Side-chain replacements in an antibody against a CsbD family protein

The target was a small bacterial protein of the CsbD family, with this sequence: MNWDQIEGRWKQMRGHVKREWGRLTDDDLDEIEGQQEKLVGLVQEAYGVKREEADRQVRNWFDRL

The binding site covered helical surfaces rich in charged side chains, along with the adjoining loops. The binder was an antibody Fv, whose heavy and light variable domains began as follows: VH: DVQLVESGGGLVQPGGSRKLSCAASGFTFSDSRMHWVRQAPEMGLEWVAYISSIDGFTYYGDTVKGRFTISRDNPKNTLFLQMTSLRSEDTAMYYCARESVDLGDPILFLGYWGQGTSVTVSS VL: NIMLTQSPSSLAVSAGERVTMSCKSTQSLVTYDGREQFLAWYQQKPGQSPKLLIYWATNRASGVPDRFTGSGSGTDFTLTINSVQPEDLAVYYCHQRKKRHTFGGGTKLEIK

Folding the sequences together gives this model.
Amino acid sequence: MNWDQIEGRWKQMRGHVKREWGRLTDDDLDEIEGQQEKLVGLVQEAYGVKREEADRQVRNWFDRL
Amino acid sequence: DVQLVESGGGLVQPGGSRKLSCAASGFTFSDSRMHWVRQAPEMGLEWVAYISSIDGFTYYGDTVKGRFTISRDNPKNTLFLQMTSLRSEDTAMYYCARESVDLGDPILFLGYWGQGTSVTVSS
Amino acid sequence: NIMLTQSPSSLAVSAGERVTMSCKSTQSLVTYDGREQFLAWYQQKPGQSPKLLIYWATNRASGVPDRFTGSGSGTDFTLTINSVQPEDLAVYYCHQRKKRHTFGGGTKLEIK
């Protein structure tokens, strides 16, 4: 699966994101719209991690799909 | 010390415009999620608007959506609320608020509040 | 929209008494991973700005006395003041942030 496929299926995929990052709100998930960089930024903000760490978390999650 | 100082309030006629400012100090403003919350005289709290630290995501309460714009100037450590098409029900104390951090861990709730600036919409 | 209903709207007690107040949500405030609740409590003393008391439903904010306890989960939440002090005279608000942001209508606490 690639990020274009996640973006096209965001309604279905946002449930998986919620389970991975429980601090993300419904408003946050609406703003992500399946876009990788938005997800990375919101994870960074909600968990207080550096961008490199947030990026690593998102890539690891993506690889497990 | 975290400080939030609102300004720009005052008396405005219905249909008018006003821009509120919140000067921030004592923390890294550019990393903080920021809010406006208002309180009409002798009433409860009403959330107005929120701006994220990332990409400027903004959210609005239903009563102000389309009339108010939240924005930030990170180099100047300043939060703004541009208000237009003001109505009498917009009369309130407007608070600037910051989401708190506990030992580097975001708590995602409003631990720091300014003293507020009063807006009165009256003909 | 998520609505919050607080009860009672006001109450008066003597210093030293135990007080409980309720906040009920129209939807569950549990995070989807089940770990936390998107609910906080604030205290607003007369003429002052609100002050955060409790976050994530049960965690006391820094500097908040241990007589304040948040409890509950899902849709039903309680703020308890173990032994009310004269300085606890305030209005207490609950706040959710799971979807948008909503405050309850407040509970006014008076000290006899």

Residues are numbered sequentially along each chain, rather than by an antibody convention. All structures and outcomes here were computed, and no affinity was measured. Each trial was compared with the template, meaning the best design up to that point.

At the start, heavy-chain CDR-H1 and CDR-H2 faced the target's acidic D27, D28, E31 and E45. CDR-H3 lay against target R23 and A46 to G48, while the light chain touched target K18 and the stretch from G22 to D27.

1. Heavy-chain F57L together with light-chain F38Y gave a predicted loss. The smaller leucine still touched target E31 and L42 but no longer reached K38. The tyrosine formed hydrogen bonds to the backbone of target G22 and L24, while giving up the phenylalanine's contact with R23. Light-chain W56 also lost touch with that arginine. The new hydrogen bonds may not have repaid the lost packing, though neither replacement was tested alone.

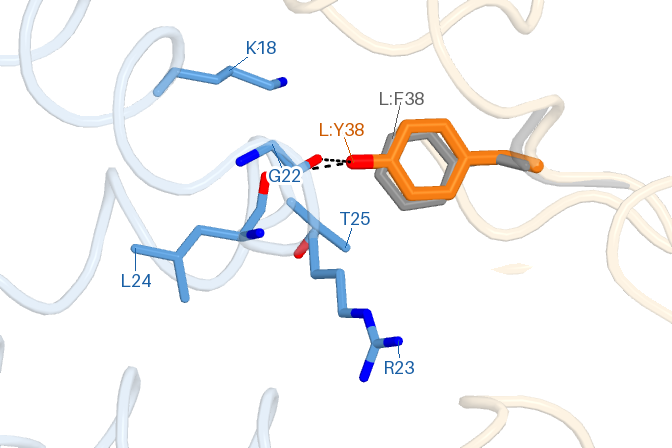
Light-chain F38Y near target G22, R23, L24 and T25, with the old side chain in gray, the new one in orange and the target's residues in blue. The close-ups each come from a single predicted structure, whose polar contacts are dashed; the discussion ignores those that don't recur across predictions.

2. Light-chain Y32W left the prediction about level. Tryptophan rested against target K18 just as tyrosine had, so the larger ring found no new partner. The starting design remained the template.

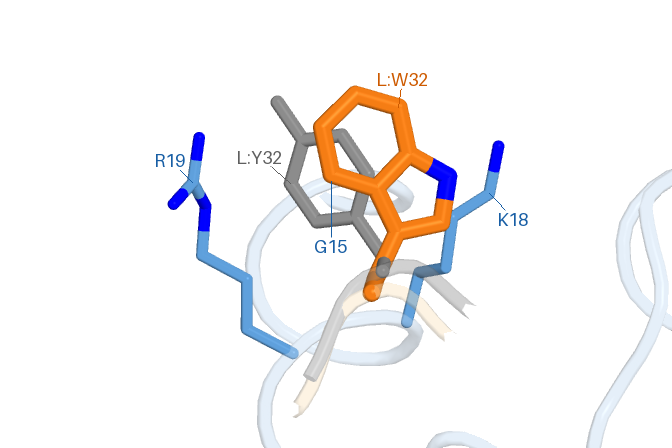
Light-chain Y32W beside target G15, K18 and R19.

3. The pairing of light-chain Y32A and R100K was favored by the calculation. Alanine kept the contact with target K18 and also touched R19, while the lysine preserved the backbone hydrogen bond to target D27. Elsewhere, heavy-chain S52 gained a hydrogen bond to target E45, and heavy-chain R33 lost its salt bridge to target D28. These mixed changes did not clearly explain the gain or assign it to either replacement. Both entered the template.

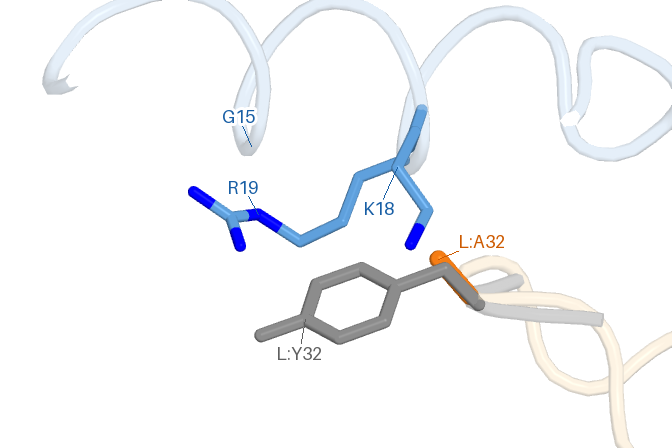
Light-chain Y32A beside target G15, K18 and R19.

4. Heavy-chain F57Q made little difference to predicted binding. Glutamine stayed against target E31 but lost the ring's contacts with K38 and L42, and heavy-chain S52 lost its bond to target E45. The ring's packing therefore seemed dispensable, which cast some suspicion on light-chain F38Y in trial 1. The template was unchanged.

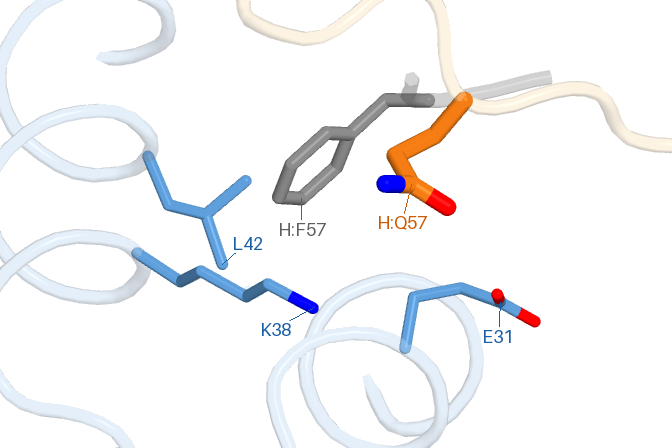
Heavy-chain F57Q with target E31, K38 and L42.

5. With heavy-chain S52E and P106A, the design was far less likely to bind, by the model. The serine had formed a hydrogen bond to target E45, whereas glutamate brought a negative charge close to target D28, E31 and E45. The proline had lain against target A46, Y47 and G48, with its backbone bonded to R23, but alanine kept only the Y47 contact. Both charge repulsion and a less firmly seated CDR-H3 were plausible causes, and the pair was dropped.

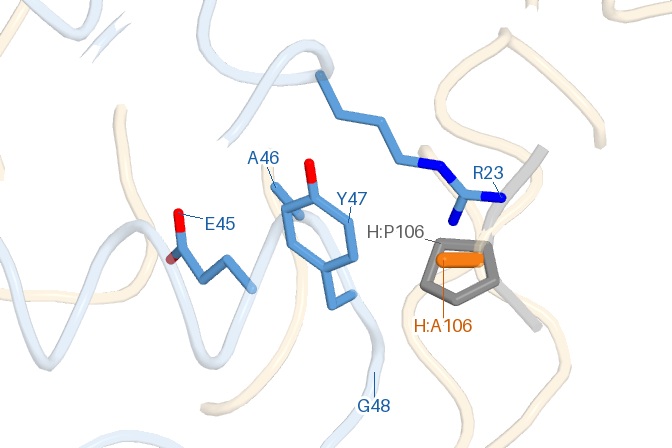
Heavy-chain P106A with target R23 and E45 to G48.

6. A predicted loss followed heavy-chain S53E. The backbone hydrogen bond to target E45 survived, but the serine's side-chain bond to it disappeared, as did that of heavy-chain S52. The replacement set one carboxylate beside another, so repulsion was a likely reason. The template kept its serine.

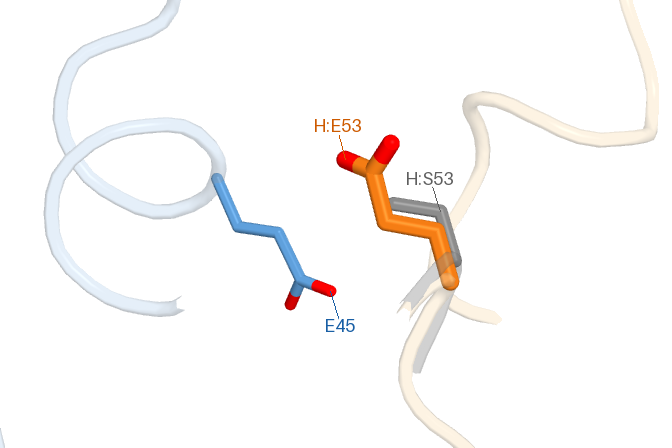
Heavy-chain S53E next to target E45.

7. Heavy-chain P106A combined with light-chain D33L was strongly disfavored by the calculation. This time the alanine retained the backbone bond to target R23 and the contacts with A46 and Y47, losing only G48. Leucine touched target R19 and G22 but could not make the aspartate's hydrogen bond to the G22 backbone, and neighboring light-chain T31 lost contact with that glycine. P106A had now featured in two large losses, suggesting that proline's rigidity mattered, although it had a partner each time. Neither replacement was kept.

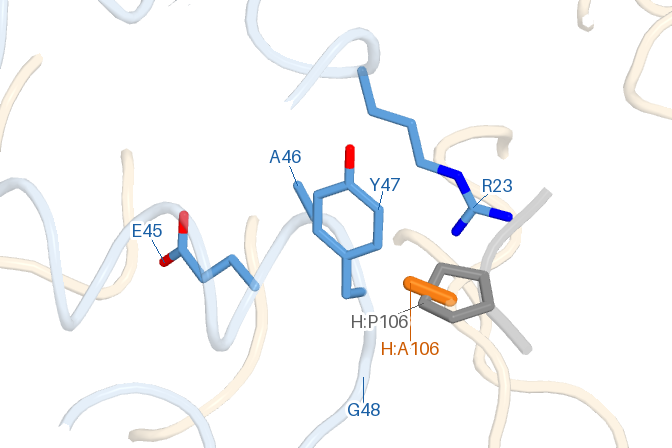
Heavy-chain P106A with target R23, A46, Y47 and G48.

8. Heavy-chain S53H and V101S together produced a predicted gain. Histidine lay against target E45 in place of the serine's hydrogen bonds. The valine had made no consistent contact, but the serine replacing it touched target E45 and bonded to its backbone. The antibody also shifted on the target: heavy-chain R33 exchanged its salt bridge with target E45 for bridges with D28 and E31, and heavy-chain S52 moved its hydrogen bond from target E45 to E31. The benefit could have come from either replacement or from this repositioning, and both were carried forward.

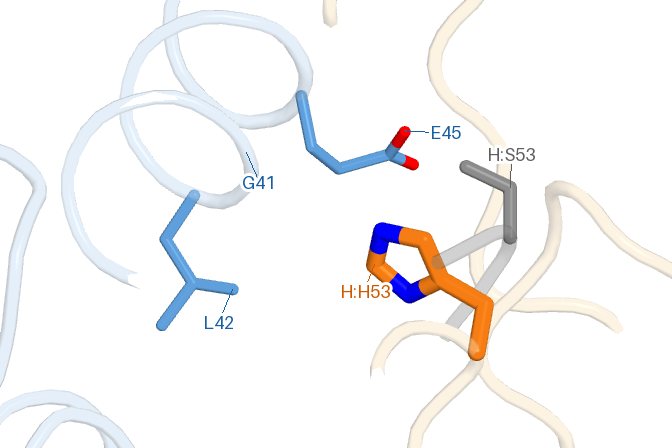
Heavy-chain S53H near target G41, L42 and E45.

9. Light-chain D33Y brought a large predicted loss. The aspartate had sat against target G22, whereas tyrosine touched R19 instead, and the binding position moved. Heavy-chain R33 lost its salt bridges to target D28 and E31, and heavy-chain S52 lost its bond to target E31, despite new contacts around target Q44 and E45. Read alongside D33L in trial 7, this suggested that a bulkier, uncharged side chain fitted poorly here and could disturb distant contacts. The aspartate stayed.

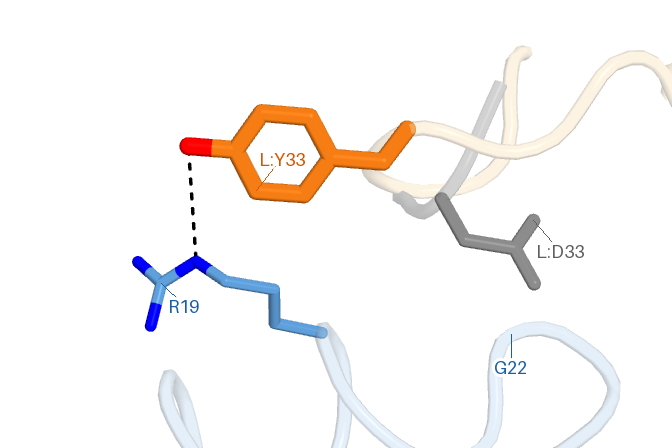
Light-chain D33Y with target R19 and G22.

10. The calculation was essentially indifferent to heavy-chain F57Y. In the template's shifted position, phenylalanine lay against target D30 and E31, and tyrosine did the same. Its hydroxyl added no hydrogen bond, and the replacement was not adopted.

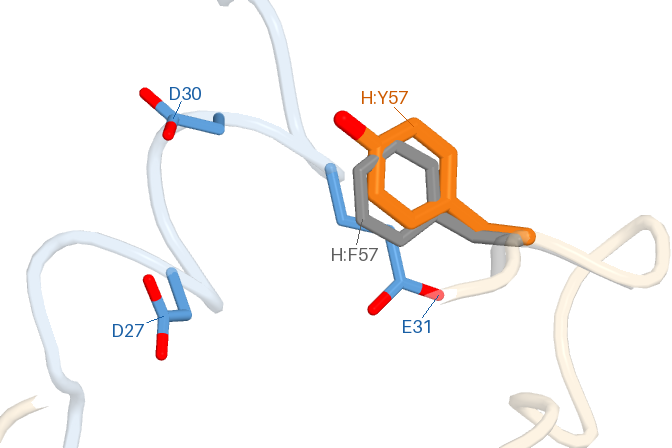
Heavy-chain F57Y with target D27, D30 and E31.

11. Heavy-chain Y59K made the antibody more likely to bind, by the model. Tyrosine had touched target D27 and formed a hydrogen bond to D30. Lysine kept the D27 contact and made salt bridges to both aspartates. A flexible, positive side chain probably suited this acidic patch better than a neutral ring, even though heavy-chain R33 lost its bridge to target E31. This single replacement joined the template.

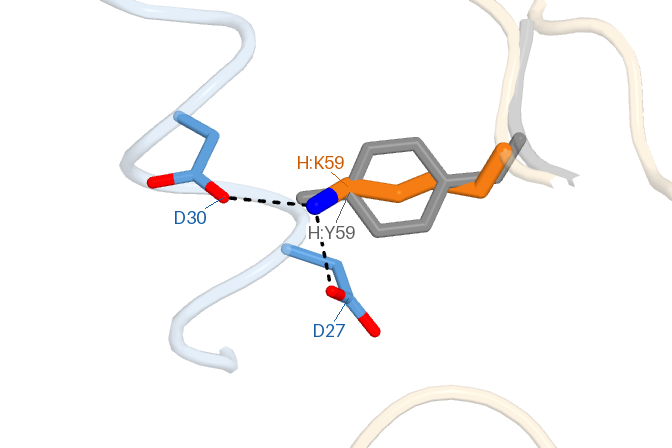
Heavy-chain Y59K facing target D27 and D30.

12. Heavy-chain D55F with light-chain F38Y was disfavored in the prediction. Phenylalanine at heavy-chain position 55 touched target E37 and K38 but sacrificed the aspartate's salt bridge to K38. The light-chain tyrosine kept its contacts with target R23 and T25 and bonded to the backbone of G22 and R23, while heavy-chain L108 lost contact with that arginine. The broken salt bridge or crowding by the hydroxyl could have been responsible. As in trial 1, extra hydrogen bonds did not deliver a gain, and the template stood.

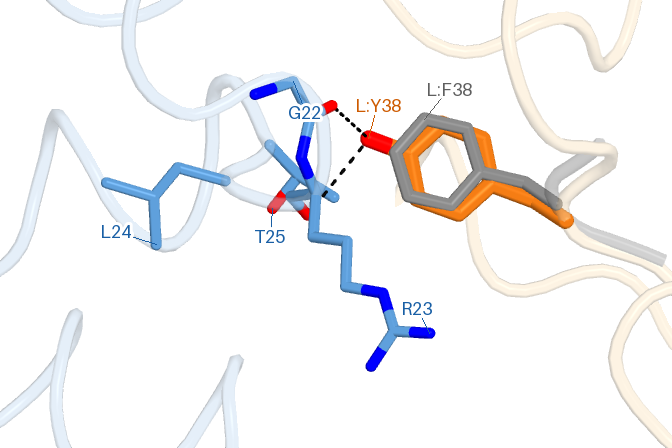
Light-chain F38Y against target G22, R23, L24 and T25.

13. Light-chain K98T was about neutral in the calculation. Lysine had only grazed target T25, and threonine only grazed T25 and D26. With so little contact, the position probably contributed little in this template, which kept its lysine.

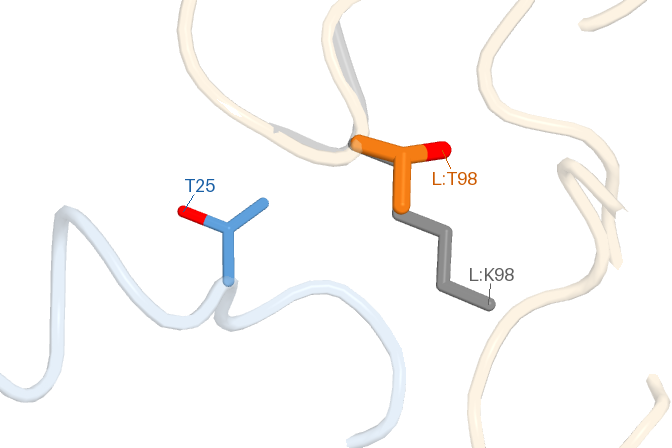
Light-chain K98T near target T25.

14. For heavy-chain R33N, the result was a predicted loss. In this template, the arginine made salt bridges to target D28 and E45, and the shorter, neutral asparagine managed only a hydrogen bond to E45. Heavy-chain I54 also lost contact with target G41, as did heavy-chain L103 with target V49 and K50. The arginine's charge and reach both appeared useful, and it was retained.

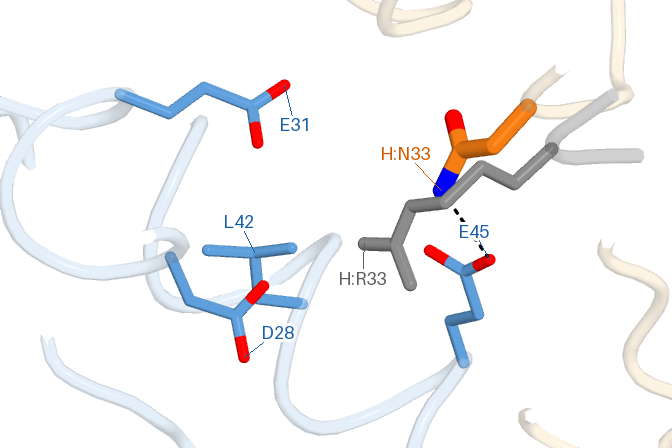
Heavy-chain R33N with target D28, E31, L42 and E45.

15. Heavy-chain D102Q plus light-chain A32Q yielded no appreciable predicted change. At heavy-chain position 102, both side chains merely brushed target G48. The light-chain glutamine kept the contact with target K18 and added R19, without evident benefit. Neither replacement was carried forward.

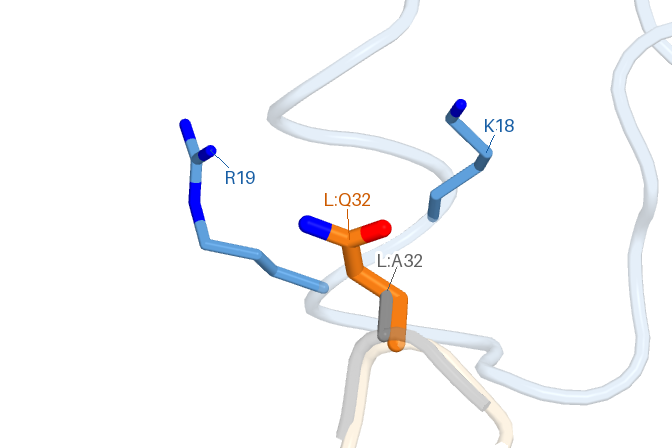
Light-chain A32Q beside target K18 and R19.

The best design overall came from trial 11 and carried heavy-chain S53H, Y59K and V101S with light-chain Y32A and R100K. It showed a large predicted gain over the start, and its interface was modelled with confidence. Its sequences were: VH: DVQLVESGGGLVQPGGSRKLSCAASGFTFSDSRMHWVRQAPEMGLEWVAYISHIDGFTKYGDTVKGRFTISRDNPKNTLFLQMTSLRSEDTAMYYCARESSDLGDPILFLGYWGQGTSVTVSS VL: NIMLTQSPSSLAVSAGERVTMSCKSTQSLVTADGREQFLAWYQQKPGQSPKLLIYWATNRASGVPDRFTGSGSGTDFTLTINSVQPEDLAVYYCHQRKKKHTFGGGTKLEIK

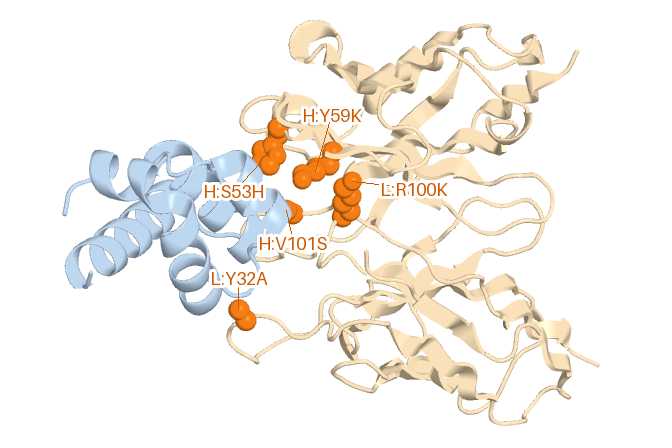
The whole final complex, with the target in pale blue, the binder in pale orange and side chains that differ from the start as orange spheres.

Against this target, the predictions favored long, positive side chains facing the acidic surface: heavy-chain R33 toward target D28 and E45, and heavy-chain K59 toward target D27 and D30. They also favored heavy-chain H53 and S101, as a pair, around target E45. Glutamate was disfavored at heavy-chain position 53, and probably at 52, where serine bonded to target E31.

Around the target's loops, the predictions supported keeping the small, acidic light-chain D33 beside target G22 and avoiding bulky, uncharged substitutes. On less direct evidence, they favored the rigid heavy-chain P106 against target Y47 and G48, light-chain F38 without a hydroxyl against target R23 and T25, and the acidic heavy-chain D55 opposite target K38. Heavy-chain positions 57 and 102 and light-chain positions 32 and 98 appeared more tolerant. Overall, the calculation favored matching the target's charges and preserving the fit around its loops, while added bulk or hydrogen bonds alone promised little.